# Tuning a minibinder against a Pontibacter DUF4168 protein

The target is a DUF4168 domain-containing protein from Pontibacter. Its binding site is an extended helical surface, where hydrophobic patches lie among polar and charged side chains.

Target sequence: MVLFKKGTIAAAFVATSLCFGQAAFAQQTAAPQEQQTSQTYSDEELRSFLDANTKATEIQKESRTALVSAIEEQDLSVDRFNELAKAHRQKKLEEVAENPEEIAAFSTAAQAIVQLQPEVKEKVEQAIEEEGLTMEEYNNILKAYKEDPAVQAQIRKVMAAE

The binder is a 74-residue miniprotein with four helices.

Starting sequence: MDIEYLKRLVRDVKSGDPGIRRKALEGLLRYLDEISKYPDWDWVIDLLKVGSYQKLNIKMKLNAGLISESEANN

Structure prediction before any mutation:
Amino acid sequence: MVLFKKGTIAAAFVATSLCFGQAAFAQQTAAPQEQQTSQTYSDEELRSFLDANTKATEIQKESRTALVSAIEEQDLSVDRFNELAKAHRQKKLEEVAENPEEIAAFSTAAQAIVQLQPEVKEKVEQAIEEEGLTMEEYNNILKAYKEDPAVQAQIRKVMAAE
Amino acid sequence: MDIEYLKRLVRDVKSGDPGIRRKALEGLLRYLDEISKYPDWDWVIDLLKVGSYQKLNIKMKLNAGLISESEANN
Repeated sequence: MVLFKKGTIAAAFVATSLCFGQAAFAQQTAAPQEQQTSQTYSDEELRSFLDANTKATEIQKESRTALVSAIEEQDLSVDRFNELAKAHRQKKLEEVAENPEEIAAFSTAAQAIVQLQPEVKEKVEQAIEEEGLTMEEYNNILKAYKEDPAVQAQIRKVMAAE
Repeated sequence: MDIEYLKRLVRDVKSGDPGIRRKALEGLLRYLDEISKYPDWDWVIDLLKVGSYQKLNIKMKLNAGLISESEANN
């Protein structure tokens, strides 16, 4: 185990021996210094983050299915729903919709989608917390992954060791 | 939001009375304006394609060499 813990004394050994030929090994002192790797997060914390992200991904996939179902129950395709949503933002919904019944269908799907948003957030938060992270801890690791090459490298290693 | 109000508007848009139909349509447009203040429609459209956590998972796998660029794009 090359990992020293804990407390955090950084040391570098560059004293390769040199210098003497042959008694050189005897010249190394007995005061070895621990080498410390600066890690903001343990491998276990990053494993929890990765597992949390996997669960959150599955919840988003299920949520997408629910959104699609709400849209298709109104006899709209997802593409048509997106067209109507864009038209509504442009204040052209009456021009783009085929008839008032299509506006009613769009409104029904939209209402279902608005209700789903907080439920998806809550489910994701619960799944992340079940992996042992608070949302604050999860978000801190996510921010670090986006901004810190050392965290990116550590996550790459944790993922590759699987 | 008041789902029972929406149900009345949806029913009334099919009324045989043109005045009731017109009021229902106006009500639907106002209803949509009120509910659209809260959802980010870009968030909805993005979730219908690929969610934010799935995007992150794909990026991390790609950066770790566990999938190729073609696998990341499906």

Every structure and binding outcome here is a computational prediction, and none has been measured in an assay. Mutations are always in the binder, and target residues are labelled as such. Each variant is built on and compared with the baseline, the best design so far.

## 1. L32K and L48D

L32, in helix 2, rests against target H88, F106 and S107. L48, in helix 3, meets target L67, I71, V78 and F81. Under L32K and L48D, predicted affinity goes down sharply, so the starting design remains the baseline.

K32 forms a salt bridge with target E94 but leaves target F106, while D48 loses the whole hydrophobic cluster. Both sites probably resist charge, though their shares of the loss cannot be separated.

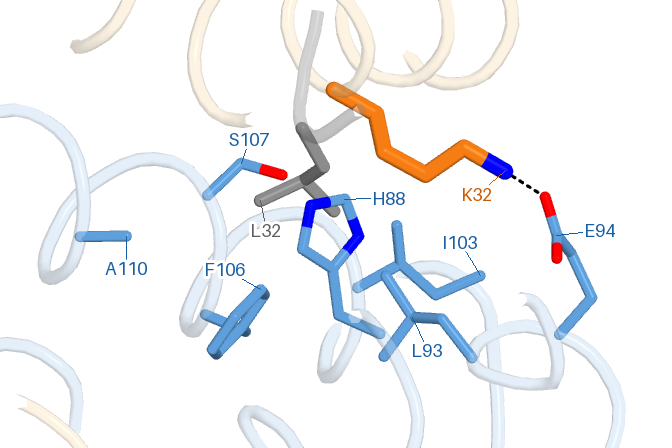
L32K near target H88, E94 and F106, with the old side chain gray, the new one orange and target residues blue. Each close-up shows one of several predicted models, with close polar atoms joined by dashes; some don't hold up in repeat predictions, and the text doesn't count them.

## 2. L32Y

Here the leucine beside target H88, F106 and S107 changes alone. Honestly, the L32Y mutant looks like a large step backward in predicted binding, and it is dropped.

Y32 still meets target H88 and F106 and reaches target A110, but binder I3 and I35 each lose a contact. The ring may be too bulky for the helix to seat well.

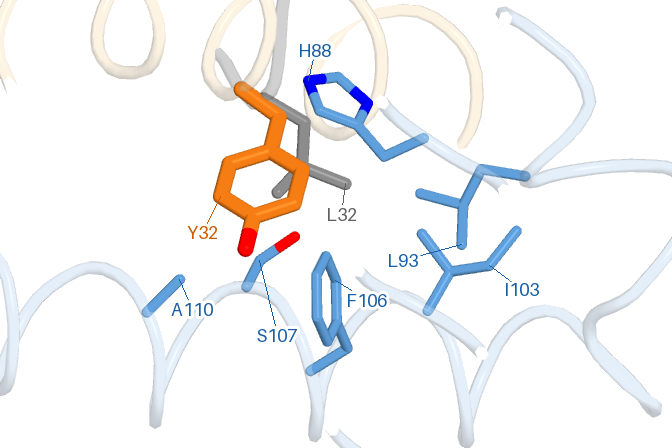
L32Y among target H88, F106 and A110.

## 3. I45F and V50G

I45, in helix 3, only grazes target N82, and loop residue V50 has no lasting partner. I45F and V50G leave the binder's predicted hold on the target tighter, and both enter the baseline.

F45 spreads across target N82, A85, K86 and R89, while G50 lies at the edge of target Q60 and R64. The ring plausibly covers unused surface and glycine may relax the loop, but neither is tested alone.

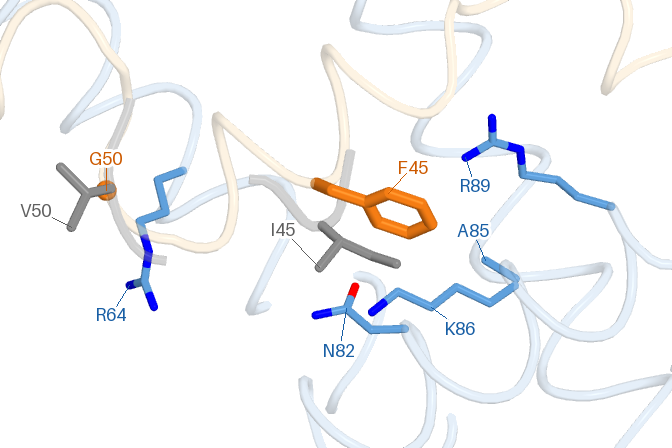
I45F and V50G with target R64, N82, A85, K86 and R89.

## 4. Y31T

Y31, in helix 2, lies against target Q111 and hydrogen-bonds to it. The prediction classes Y31T as affinity-reducing, so tyrosine stays.

T31 makes no persistent contact. Threonine also has a hydroxyl, but is probably too short to bring it within reach.

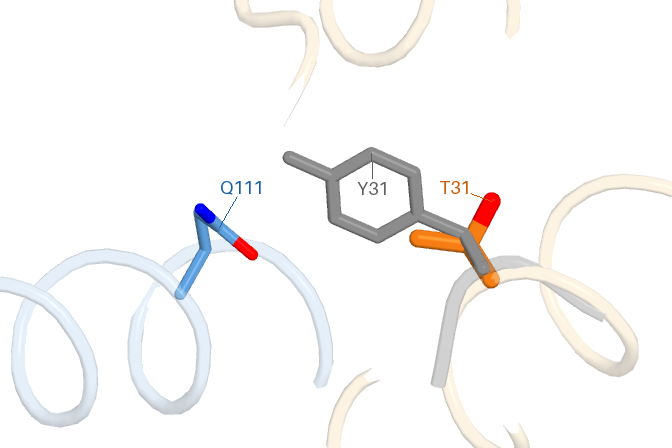
Y31T beside target Q111.

## 5. V13H and Y38L

V13, in helix 1, touches target P100 and E101, while Y38, in helix 2, touches target Q117 and P118. For V13H with Y38L, the predicted outcome is a loss of affinity, and neither is kept.

H13 hydrogen-bonds to target E101 but leaves target P100, and L38 shifts to target V114. Binder V10 and K14 also lose contacts, so the new bond may not repay the disturbed packing.

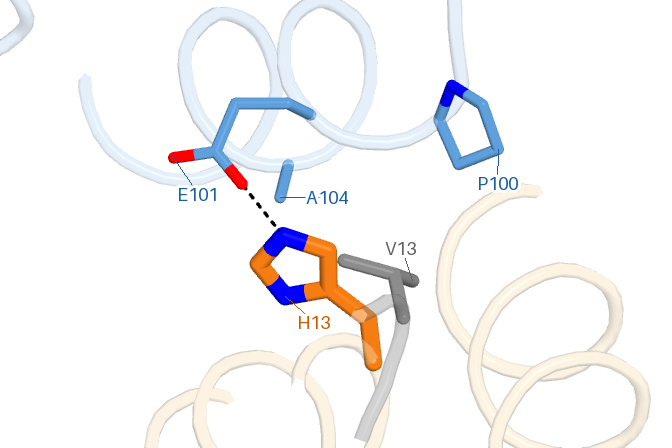
V13H near target P100, E101 and A104.

## 6. L32A and N63D

In this baseline, L32 contacts target F106 and S107, and N63, in helix 4, hydrogen-bonds to target Y145. Under L32A and N63D, computed affinity moves upward, and both are carried forward.

A32 sits lightly among target H88, L93, I103, F106 and S107, and D63 keeps the hydrogen bond. Binder L28, Y31 and I35 gain contacts as helix 1 loses some. A smaller side chain may let helix 2 settle closer, although D63 could also contribute.

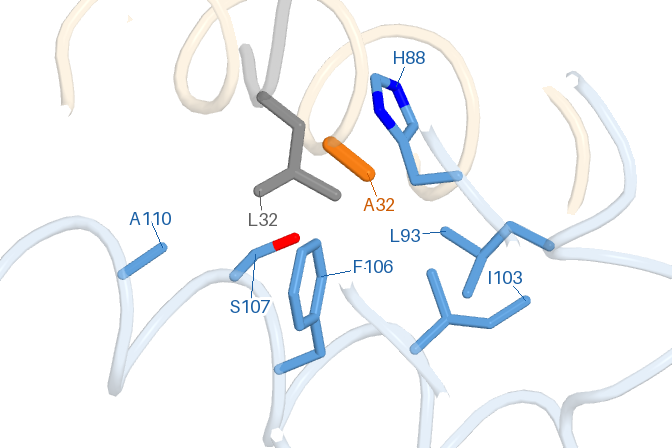
L32A among target H88, L93, I103, F106 and S107.

## 7. V10F

V10, in helix 1, now just brushes target A104. Under V10F, modelled affinity goes down steeply, and the baseline stands.

F10 makes fuller contact with that alanine, but binder D40 and W43 both lose target K121, even as other contacts form. The large ring may shift how the whole binder sits.

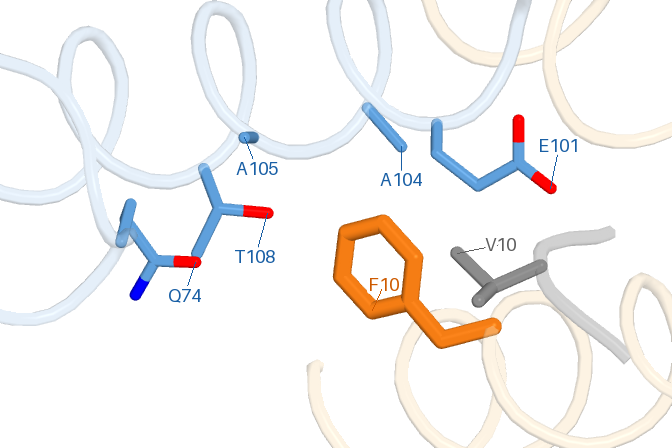
V10F near target E101, A104, A105 and T108.

## 8. K59V and M60L

In helix 4, K59 skims target Y145, while M60 nestles among target F49, L50, Y145 and M159. The K59V and M60L mutant looks like a wash in predicted binding and is not adopted.

V59 remains peripheral, L60 keeps all those partners except target F49, and binder D63 gains a salt bridge to target R156. Leucine seems a reasonable hydrophobic substitute, though opposing effects could be cancelling.

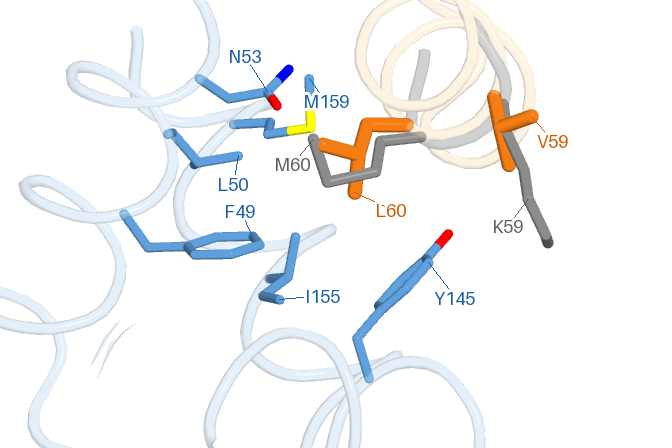
M60L and K59V with target F49, L50, Y145 and M159.

## 9. A32G

A32 makes only light contacts around target H88 and F106. A32G leaves the predicted hold far looser than the baseline's, so alanine stays.

G32 makes a backbone hydrogen bond to target H88, but binder D33 loses its bond to that histidine. Glycine removes the methyl group and tends to destabilize helices. Together with the earlier variants, this suggests that position 32 needs a small side chain that supports the helix.

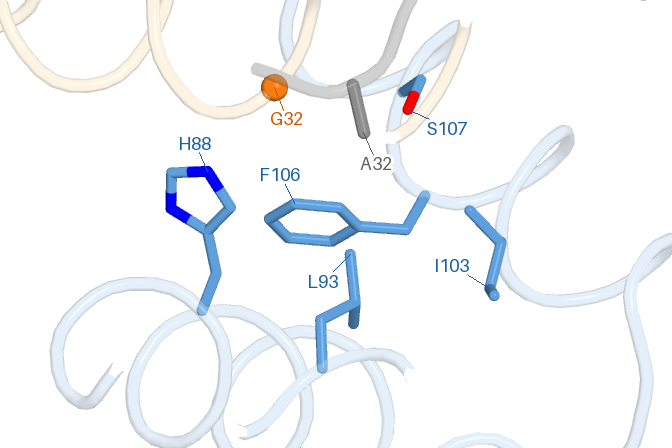
A32G near target H88, I103 and F106.

## 10. V44I

V44, in helix 3, leans on target I113. V44I is classed as affinity-reducing in the prediction and is set aside.

I44 touches the same residue, while neighbouring binder W43 loses target L67. Even one extra carbon may crowd a spot that is already filled.

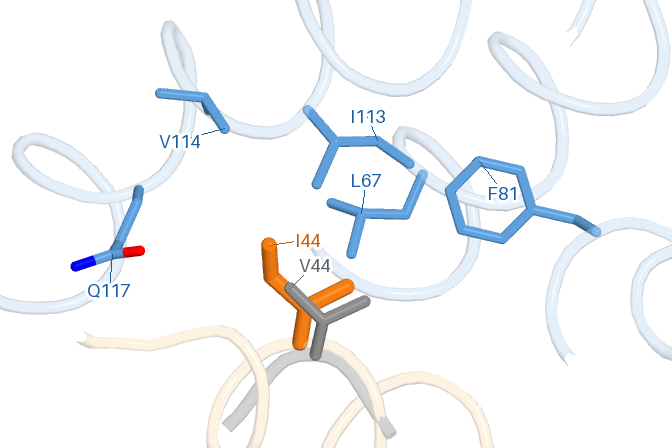
V44I with target L67, F81 and I113.

## 11. Y31L and Y53F

Y31 touches target S107 and hydrogen-bonds to target Q111. Y53, in helix 4, occupies a pocket that includes target A56, V124, I128 and Y138. For Y31L with Y53F, the predicted outcome is a large loss of affinity, and the baseline is unchanged.

L31 has no stable partner. F53 retains the pocket contacts but loses backbone hydrogen bonds to target N53 and T57. The earlier Y31T result makes position 31 a likely contributor, without clearing Y53F.

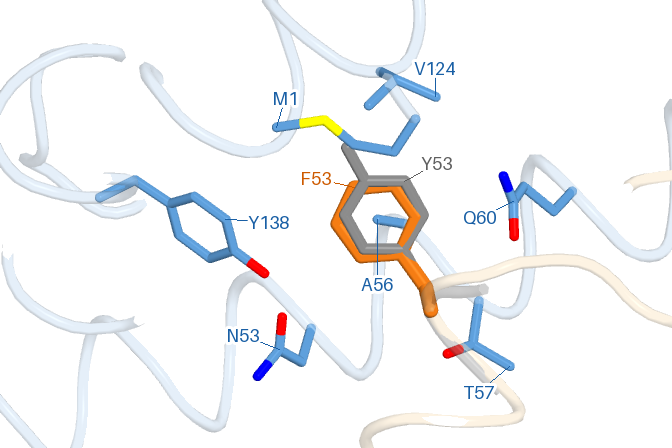
Y53F among target N53, T57, V124 and Y138.

## 12. I35V and L48Q

I35, in helix 2, contacts target S107, A110 and Q111, and L48 lies against target L67, I71 and V78. Under I35V and L48Q, computed affinity moves far downward, and both are discarded.

V35 loses target S107, while Q48 loses target I71 and hydrogen-bonds to target N82. Burying an amide in a hydrophobic patch may cost more than one bond returns, and the shorter valine could add to the loss.

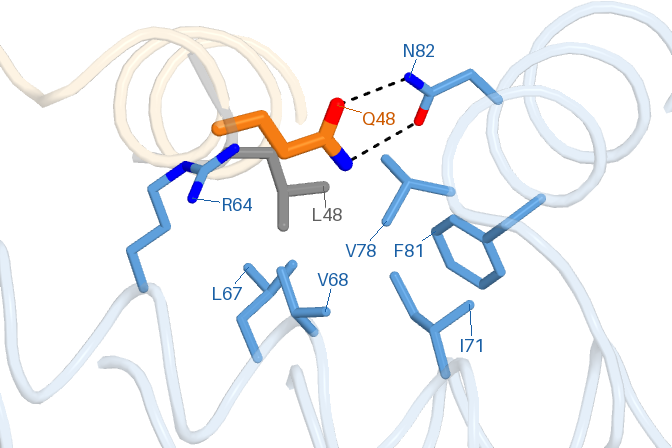
L48Q among target L67, I71, V78 and N82.

## 13. S36E and Q54E

S36, in helix 2, touches target H88, and Q54, in helix 4, touches target T57. Under S36E and Q54E, predicted affinity goes down a long way, so neither is retained.

E54 keeps its partner and adds target K61. E36 has no regular contact, and binder L28 and I35 lose packing. This hints at a disturbed helix 2, though the pair does not isolate the cause.

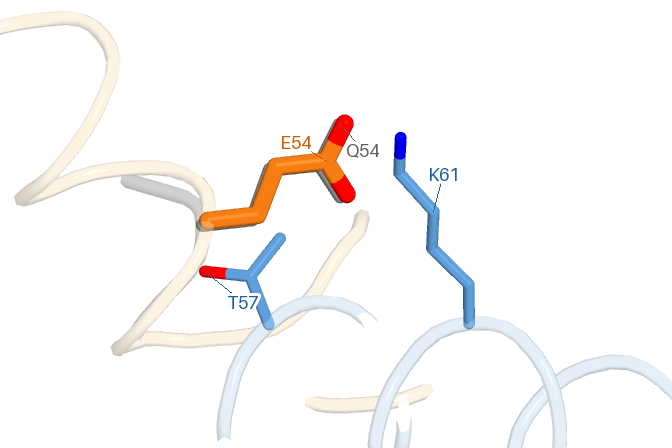
Q54E beside target T57 and K61.

## 14. V13M and D33F

V13 rests on target P100, and D33, in helix 2, hydrogen-bonds to target H88. The V13M and D33F mutant looks like a step backward in modelled binding, and the baseline holds.

M13 keeps the proline contact, while F33 lies against the histidine with no hydrogen bond. Losing that polar interaction is a plausible cause, although methionine may carry its own cost.

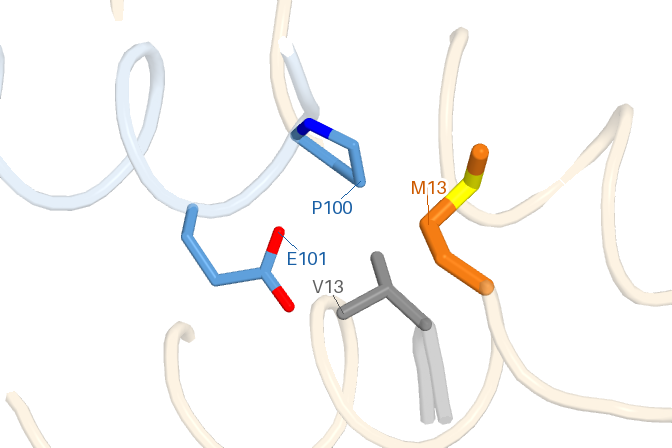
V13M near target P100 and E101.

## 15. L29K

L29, in helix 2, sits against target E94 and I103. L29K leaves the expected hold on the target much looser, so leucine remains.

K29 forms a salt bridge with target E94 but gives up target I103, and binder D40, W43 and V44 lose contacts too. An ion pair competing with water is probably a poor trade for hydrophobic packing.

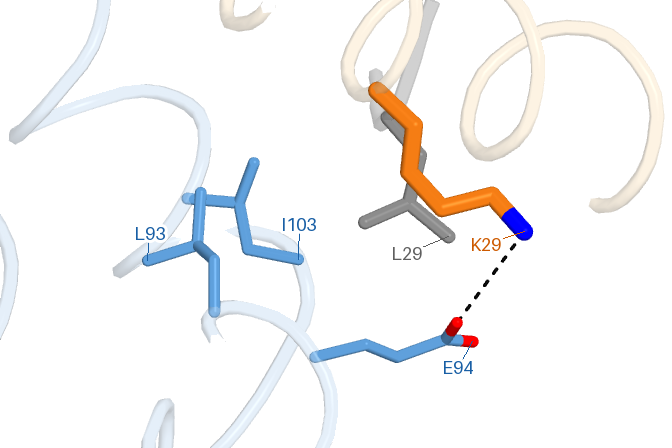
L29K with target L93, E94 and I103.

## 16. P39I

P39, in the loop between helices 2 and 3, touches target V114. For P39I, the predicted outcome is a gain of affinity, and it joins the baseline.

I39 reaches target A110 and I113 as well as V114. The branched side chain likely covers this hydrophobic patch more fully, and removing proline may also let the loop adjust.

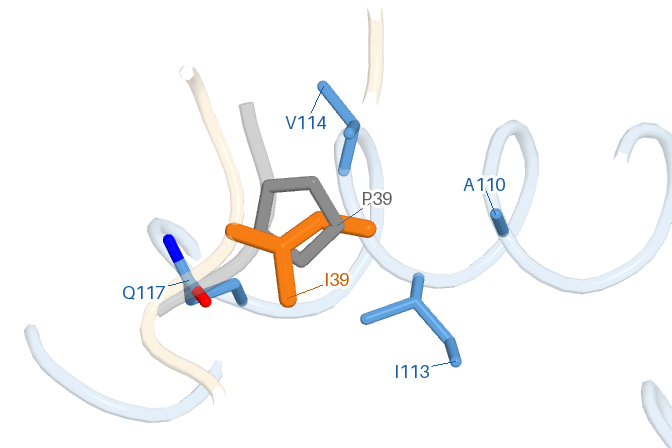
P39I against target A110, I113 and V114.

## 17. Y53F and L66K

Y53 fills its pocket by target V124, I128 and Y138, while L66, in the loop after helix 4, touches target M159. Under Y53F and L66K, computed affinity hardly moves, and the baseline is kept.

F53 preserves most pocket contacts, and K66 still touches target M159 while hydrogen-bonding to its backbone. Unless the two effects offset each other, the hydroxyl of Y53 matters little, which points toward Y31L as the main cost in variant 11.

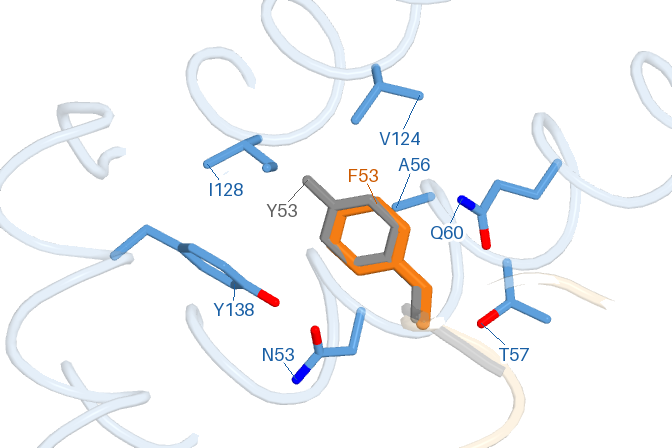
Y53F among target A56, Q60, V124, I128 and Y138.

## What the target wants from a binder

The best design overall carries L32A, P39I, I45F, V50G and N63D. It is predicted to bind far better than the start, and its interface is modelled with confidence.

Final sequence: MDIEYLKRLVRDVKSGDPGIRRKALEGLLRYADEISKYIDWDWVFDLLKGGSYQKLNIKMKLDAGLISESEANN

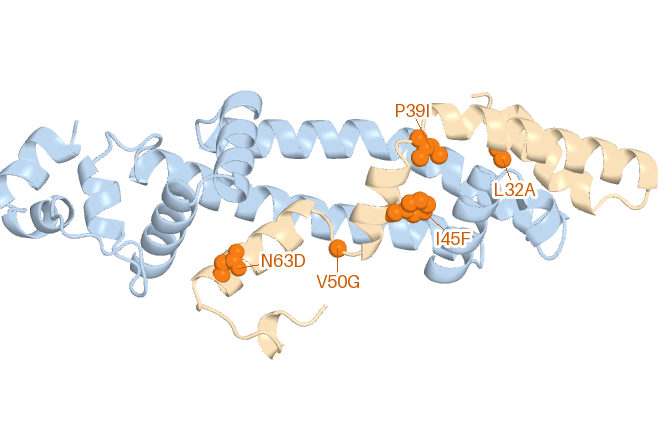
The final complex, with the target pale blue, the binder pale orange and side chains that differ from the start as orange spheres.

Along helix 2, the predictions favor a close fit: leucine at binder position 29 against target I103, tyrosine at 31 reaching target Q111, and alanine at 32 beside target F106. Aspartate at 33 appears useful for its hydrogen bond to target H88.

Through the following loop and helix 3, they favor hydrophobic side chains of matched size, with binder I39 and V44 around target I113. Paired mutations also support an aromatic ring at binder position 45 over target A85 and R89, and leucine at 48 against target L67, I71 and V78. In helix 4, an aromatic ring at 53 and a hydrophobic residue at 60 make the broadest contacts, and both seem to tolerate conservative changes.

The predictions disfavor extra bulk at binder positions 10 and 44, tyrosine or glycine at 32, and shorter side chains at 31. They also disfavor variants that trade hydrophobic packing at 29 or 48 for polar groups, even when a new salt bridge or hydrogen bond appears.